Q: The target is a DUF1842 domain-containing protein from Caulobacter.

Target sequence: MTAEVGTLHTQKTASDVLGLYFVKAVVGNAGTPGAPLVNLALSVQAASGHVAGIAEITQAVPGGNHRFPVTGQIYQTGFGPNHQLVSLQGEFVYSVPPPAIGSFLANFTAALSVDQQWNGSGGFNYVTTHVENVPVKNIA

Starting minibinder: SDEERDALFDILVQNKPEGLKKKGKFILRLIVKQLKGFSKEERKVLFRAAVIDHPDLFNTELLDEVIEKLFQ

A model of the two together, with the target as the first chain:
């Protein structure tokens, strides 16, 4: 650390100035073959709790891969280490796997309980798939 | 280039008071730096989300055009 020049530990982030931060996280049992995973890339406005970004569902089955915008909200609970409740929602066009032809608008919802580093647990729904009590892990 | 990026940021802060222009451009540089770990599509979406929540700092009339050039 030099007296004349600021150091990297004085550098600012958008969170320092706007209360804005970005998250990459995975929801699901990543070590389990065939398990559906939700990959999240999110912008979080800490003051309002507003969340927006992209979700990507991956699963090794026909019709198990989808990428779509999500929005949501963070609520601060003040309880325990996982004191942030996150609600996410999105919609995507589900295309019926070949050889069938057709599509419909599907809903995505998720509810997560995470600490300040976005590690914790949660669940999600997409099409007819319901997943609960799976890890949420920060990967950024 | 740095000059092209700065010109794009100038578009996003146009018609704002001079003091807010400097603040806005500083924040835009921080956002771009923090998004380096994201894919191109992710960077576009997250940059948009960050900017549209702060209309006091940013002029969003040409936001989509700026985003496409910024993250090409």
């Amino acid at each position: 650390m030099t007296a004349e020049v600021g150091t990297l530990h004085t550098q600012k982030t958008a969170s320092d100035v706007l209360g804005l931060y970005f998250v990459k996280a995975v929801v699901g049992n990543a070590g389990t073959p065939g398990a559906p995973l939700v990959n999240l890339a999110l912008s979080v406005q800490a003051a309002s709790g507003h969340v927006a970004g992209i979700a990507e569902i991956t699963q090794a089955v026909p019709g198990g891969n989808h990428r779509f915008p999500v929005t949501g909200q963070i609520y601060q609970t003040g309880f325990g280490p996982n004191h942030q409740l996150v609600s996410l929602q999105g919609e995507f066009v589900y295309s019926v796997p070949p050889p069938a032809i057709g599509s419909f608008l599907a809903n995505f919802t998720a509810a997560l309980s995470v600490d300040q580093q976005w590690n914790g647990s949660g669940g999600f729904n997409y099409v007819t798939t319901h997943v609960e009590n799976v890890p949420v892990k920060n990967i950024a | 280039s740095d000059e092209e990026r700065d010109a794009l940021f100038d578009i996003l802060v146009q018609n704002k008071p001079e003091g807010l222009k400097k603040k806005g451009k500083f924040i835009l540089r921080l956002i771009v730096k923090q998004l380096k770990g994201f894919s191109k599509e992710e960077r576009k979406v997250l940059f948009r989300a960050a900017v549209i929540d702060h209309p006091d700092l940013f002029n969003t009339e040409l936001l989509d055009e700026v985003i496409e050039k910024l993250f090409q």

A: The structures and binding effects that follow, however plausible, are computed predictions and not measurements.

Q: Round 1 makes L35V and A49N in the binder. Does this variant hold the target more tightly?

A: Seemingly not; its predicted grip loosens sharply. Binder Leu35 originally rests on target Phe22, while binder Ala49 grazes target Ser43, Gln45 and Ala52. The variant has no reliable placement, so contacts cannot show which edit is responsible.

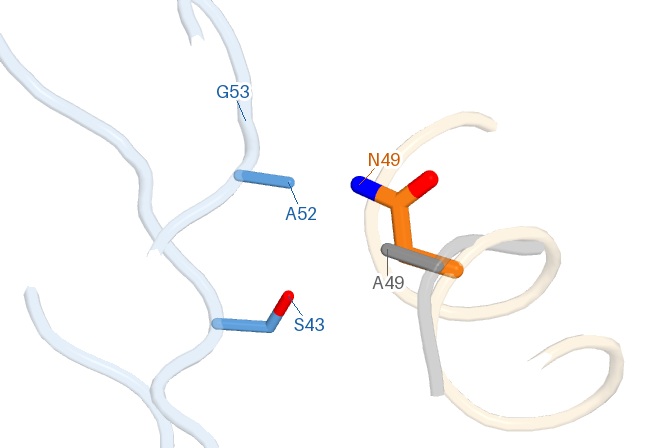
A49N, with the old side chain gray, the new one orange, and target Ser43, Ala52 and Gly53 blue. In every panel, a dashed line is a polar contact in that particular model; the description keeps to bonds found in a majority of the models.

Q: Is round 2, F38L with E42V, better, worse or the same as the start?

A: Far worse, by prediction, with no dependable bound structure. Binder Phe38 had covered target Phe22, Val23, Lys24 and Ala41, and binder Glu42 had formed a salt bridge with target Lys24. Losing the ring, the charge or both may be the cause.

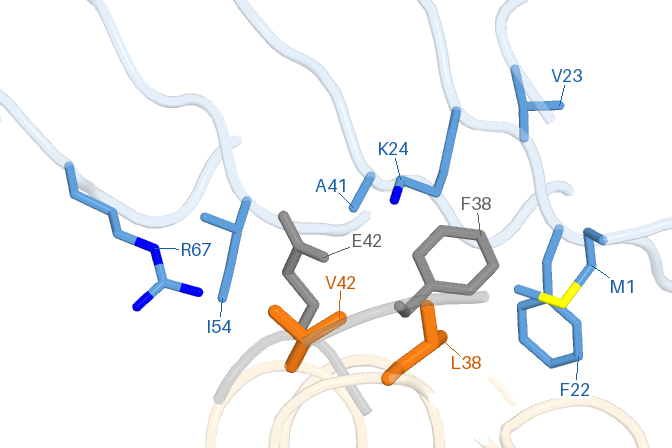
F38L and E42V near target Phe22, Val23, Lys24 and Ala41.

Q: What is the expected outcome of V45H in round 3?

A: Binding is likely impaired. Binder Val45 sits against target Gly53 and Ile54. Histidine keeps both contacts and reaches target Pro69, but its larger, polar ring may fit this spot poorly.

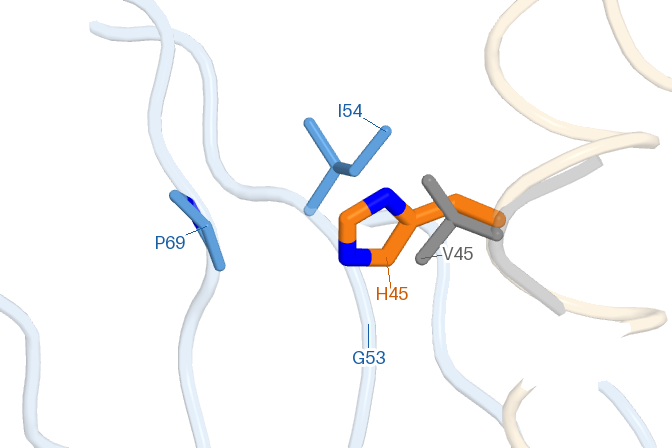
V45H beside target Gly53, Ile54 and Pro69.

Q: Does H54N, in round 4, tighten the hold?

A: Seemingly yes; predicted binding improves, and this becomes the current lead. His54, in a binder loop, touches target Leu18 and hydrogen-bonds to target Gln45. Asparagine keeps only the hydrogen bond, so a smaller polar group may supply it more comfortably.

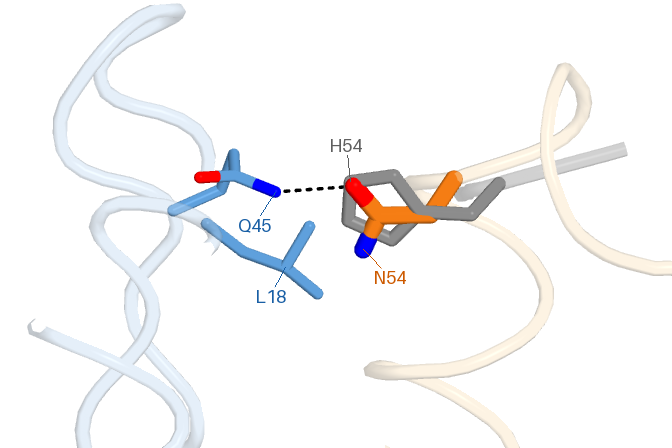
H54N with target Leu18 and Gln45.

Q: Round 5 adds L30K and E41H. Better, worse or the same as the current lead?

A: Better, as modelled, and both carry forward. Binder Leu30 lay against target Lys12 and Thr13, whereas lysine just brushes target Asp16. Binder Glu41 touched target Ile54 and paired with target Arg67; histidine rests against that arginine without the salt bridge. Binder Glu42 also gains contact with target Ile54. Neither edit can take the credit alone.

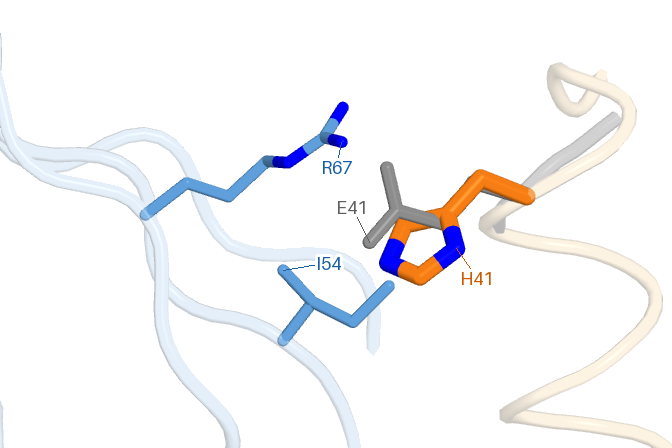
E41H beside target Ile54 and Arg67.

Q: Give the expected outcome of round 6, R5E with F26Q.

A: Likely improved, so both join the current lead. Neither position, in the binder's first and second helices respectively, steadily touches the target before or after. Binder Gln34 gains contact with target Lys12 and binder Ile27 leaves target Leu18, but these shifts do not clearly explain the gain.

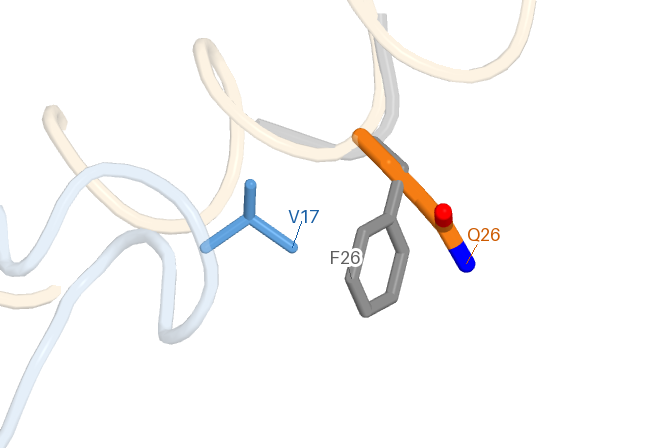
F26Q near target Val17.

Q: Do I31T and F38L give a firmer grip in round 7?

A: Seemingly not; the predicted grip is much looser, with no trustworthy placement. Binder Ile31 had nestled against target Leu20 and Phe22, and binder Phe38 against the patch around target Phe22 and Lys24. Both edits shrink nonpolar side chains, plausibly weakening the packing on these strands.

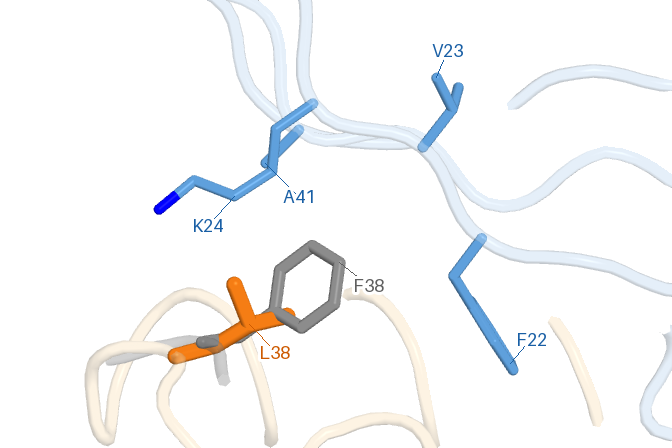
F38L, laid onto the earlier design's pose, with target Phe22, Val23, Lys24 and Ala41.

Q: Is E42Y, in round 8, better, worse or the same?

A: Far worse in the prediction, which finds no convincing bound arrangement. Binder Glu42 pairs with target Lys24 and touches target Ala41 and Ile54. Tyrosine removes the charge and adds bulk, and either could disrupt this site.

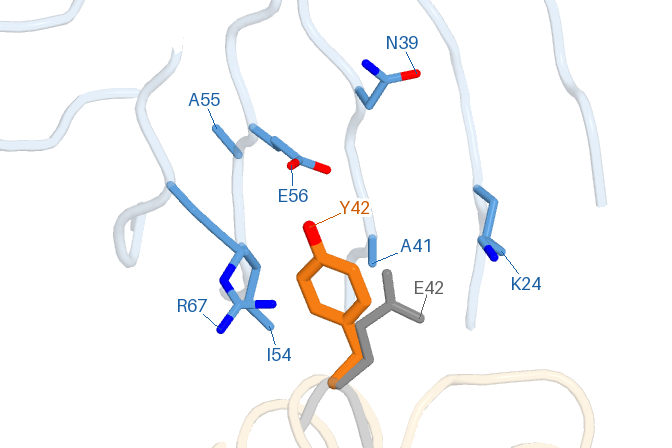
E42Y, laid onto the earlier design's pose, near target Lys24, Ala41, Ile54 and Arg67.

Q: What is expected of Q34R in round 9?

A: Binding is likely greatly impaired. Binder Gln34 touches target Lys12, Ala14 and Phe22 and hydrogen-bonds to the backbone of target Thr13. Arginine touches target Thr13 and Phe22 without that bond, suggesting that glutamine's length and neutral amide suit this loop.

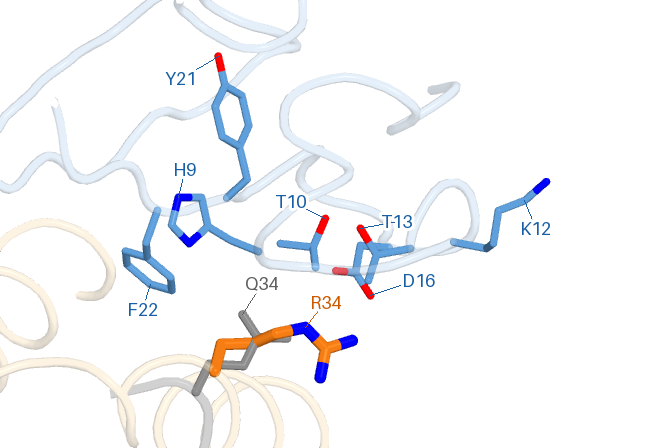
Q34R among target Lys12, Thr13 and Phe22.

Q: Round 10 pairs F38Y with L57I. Does it hold more tightly?

A: Seemingly not; its predicted grip stays similar, and neither edit is kept. Like phenylalanine, binder Tyr38 lies against target Lys24 and Ala41, but it trades packing with target Phe22 and Val23 for a hydrogen bond to the latter's backbone. Binder residue 57 only skims target Leu18 either way.

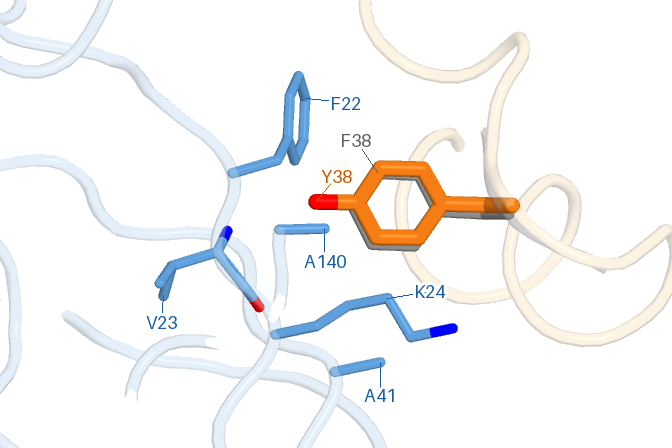
F38Y with target Phe22, Val23, Lys24 and Ala41.

Q: Is round 11, I27Y, better, worse or the same?

A: Much worse, as computed. Binder Ile27 contacts target Ser15, while tyrosine reaches target Leu20 and Leu18 instead. Binder Lys30 loses target Ala14, and binder Gln34 loses target Lys12 and its backbone hydrogen bond. The larger ring may push the target's loop away from the binder's second helix.

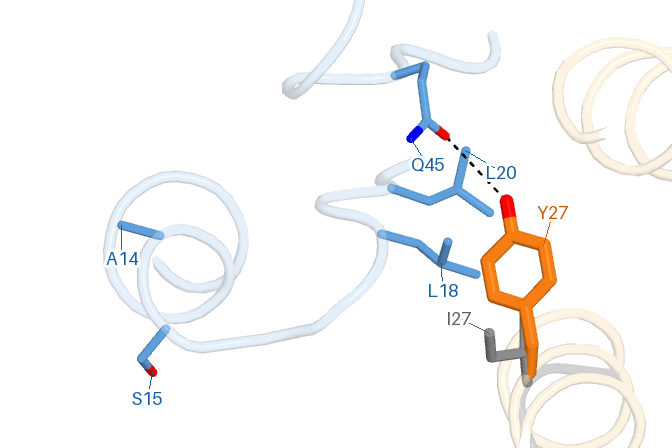
I27Y near target Ser15, Leu18 and Leu20.

Q: Give the expected outcome of I27L with N54L in round 12.

A: Likely impaired. Binder Leu27 leaves target Ser15 and only grazes target Leu18 and Leu20. Binder Leu54 touches target Leu18, but its side chain cannot hydrogen-bond to target Gln45. Binder Gln34 also loses its bond to target Thr13, so lost polar contacts may explain the decline.

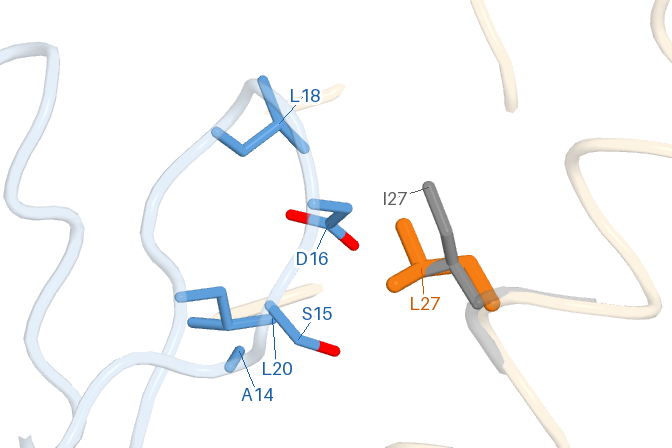
I27L beside target Ser15, Leu18 and Leu20.

Q: Does I31K strengthen the hold in round 13?

A: Seemingly not; the modelled hold weakens greatly. Binder Lys31 still touches target Leu20 and Phe22, adding a bond to the former's backbone and a salt bridge with target Asp16. However, binder Ile27, Lys30 and Gln34 each lose a target loop contact. Placing a charge on this nonpolar patch probably costs more than the new bonds return.

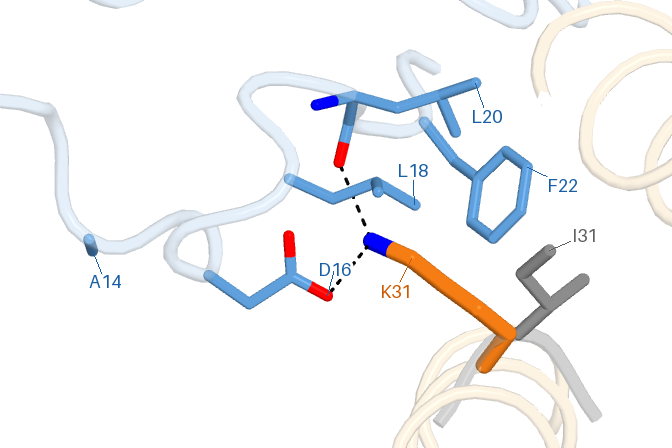
I31K with target Asp16, Leu20 and Phe22.

Q: Round 14 makes K30Y and L35F. Better, worse or the same?

A: Worse, by prediction. Binder residue 30 trades contact with target Ala14 for a hydrogen bond to target Leu20's backbone, while binder residue 35 stays on target Phe22. The binder shifts, perhaps to accommodate the rings: its Gly37 backbone bonds to target Lys24, but its Gln34 loses the bond to target Thr13.

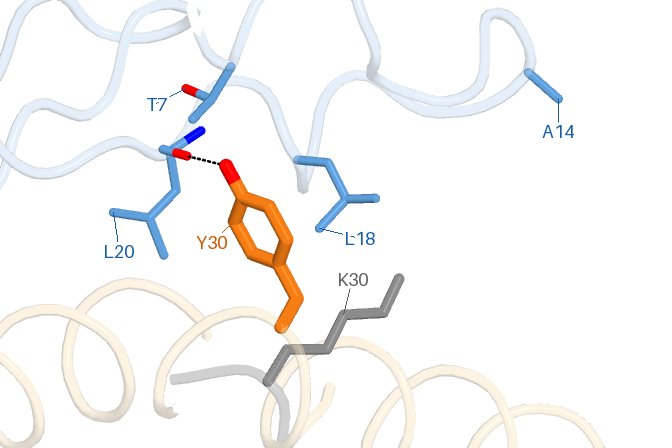
K30Y near target Ala14, Leu18 and Leu20.

Q: What is expected from round 15, I31E with Q34Y?

A: Binding is likely severely impaired, and no reliable complex emerges. One edit puts a charge where binder Ile31 met target Leu20 and Phe22. The other removes the amide that bonded to target Thr13. Either could be responsible.

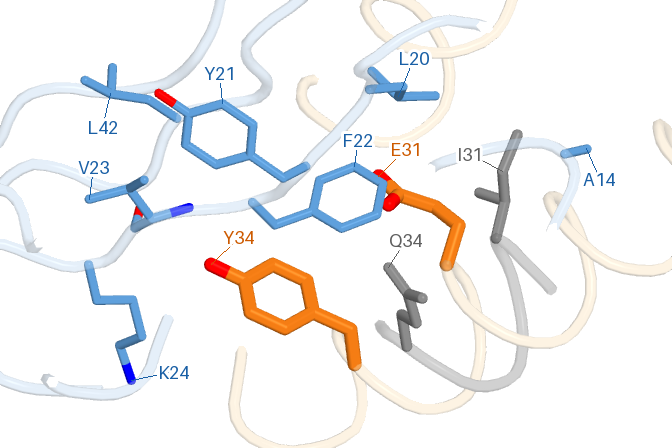
Q34Y and I31E near target Ala14, Leu20 and Phe22.

Q: Does V45L grip more tightly in round 16?

A: Seemingly not; its predicted grip is far looser. Binder Leu45 touches target Gly53 and Ile54 just as valine does, and binder Asn54 gains target Leu18, so contacts do not explain the drop. Since histidine also fares poorly, this site may favor valine's compact shape.

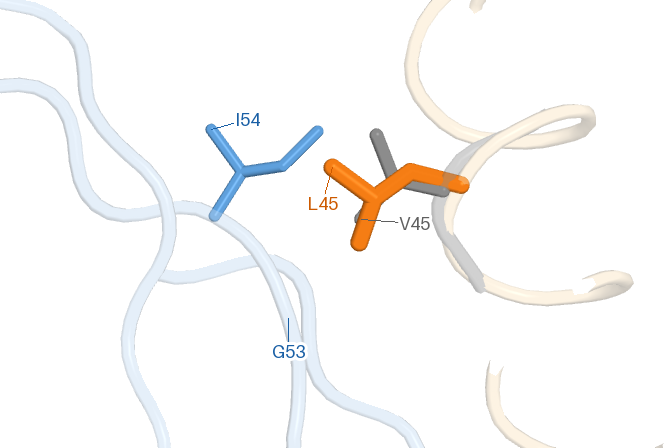
V45L against target Gly53 and Ile54.

Q: Is round 17, I31L with D53Y, better, worse or the same?

A: Far worse, as modelled. Binder Leu31 keeps target Leu20 and Phe22 and adds target Ala14. Binder Tyr53 leans on target His50 and Ala52, giving up aspartate's hydrogen bonds to target Gln45 and His50, and binder Ala50 loses target Phe22. The missing bonds are a plausible cause, though neither edit is tested alone.

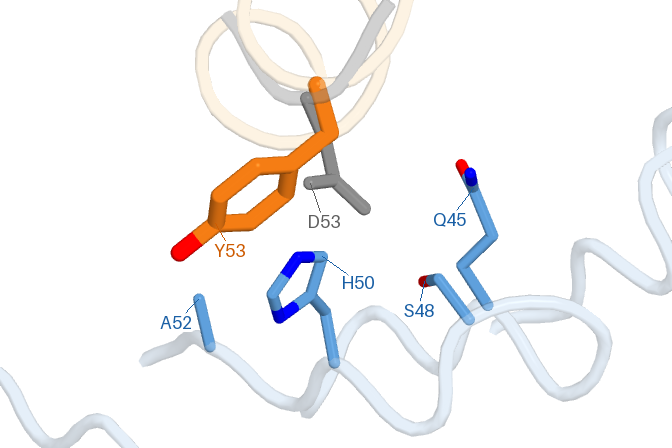
D53Y with target Gln45, His50 and Ala52.

Q: Give the expected outcome of I31K with L57V in round 18.

A: Likely greatly impaired. Binder Lys31 again touches target Leu20 and Phe22 and bonds to the backbone, with the same loop contacts lost as in round 13. Binder Val57 loses leucine's faint touch on target Leu18. That earlier round suggests I31K is enough to explain the result.

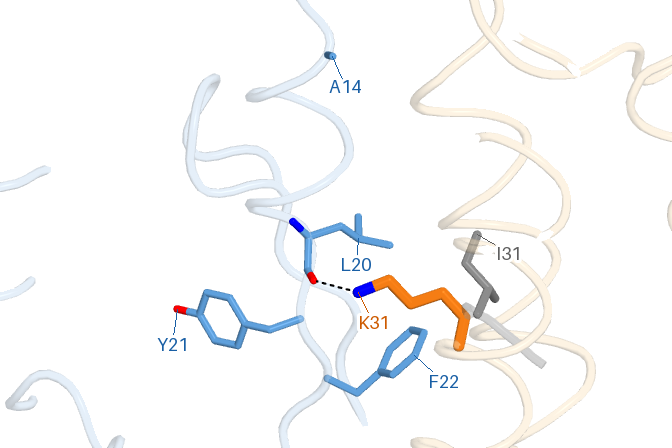
I31K beside target Ala14, Leu20 and Phe22.

Q: Round 19 combines I27L and K30E. Is the hold tighter?

A: Seemingly not; the predicted hold stays similar, and the current lead stands. Binder residue 27 moves from target Ser15 to Ala14, and binder residue 30 keeps touching that alanine despite its reversed charge. This tolerance hints that N54L is the costlier edit in round 12.

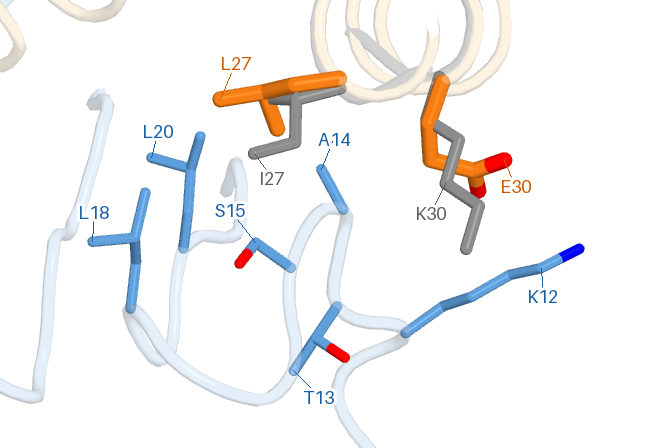
I27L and K30E near target Lys12, Ala14 and Ser15.

Q: Which design is best overall?

A: The round 6 design, carrying R5E, F26Q, L30K, E41H and H54N. It is predicted to bind far better than the start, with a confidently modelled interface.

Final sequence: SDEEEDALFDILVQNKPEGLKKKGKQILRKIVKQLKGFSKHERKVLFRAAVIDNPDLFNTELLDEVIEKLFQ

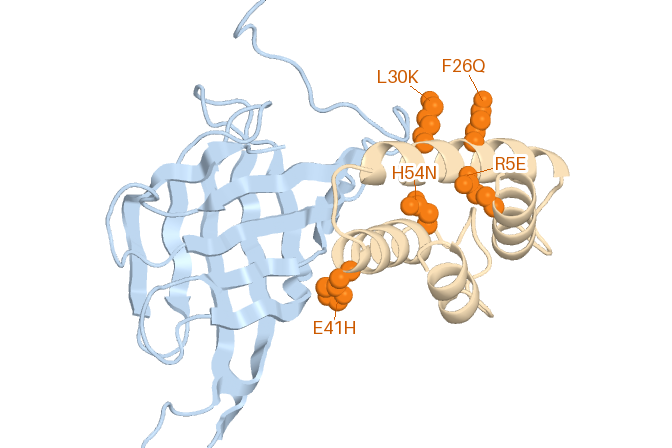
The final complex, with the target pale blue, the binder pale orange and side chains that differ from the start as orange spheres.

Q: What does this target want from a binder?

A: The predictions favor a nonpolar core over the target's strands. Binder Ile31, Leu35, Leu46 and Ala50 gather around target Phe22, with Ile31 and Ala50 also covering target Leu20. Binder position 38 appears to want an aromatic ring, either phenylalanine or tyrosine, and position 45 a compact valine against target Gly53 and Ile54.

Around that core, they favor well-fitted polar groups: binder Gln34 for the backbone of target Thr13, binder Glu42 for target Lys24, binder Asp53 for target Gln45 and His50, and binder Asn54 for target Gln45. Binder position 30 seems to accept either charge.

They disfavor a charge at binder position 31, arginine at 34, tyrosine at 27 or 42, and larger residues at 45. Extra contacts alone are a poor guide, since several variants gain them and are still predicted to bind less well.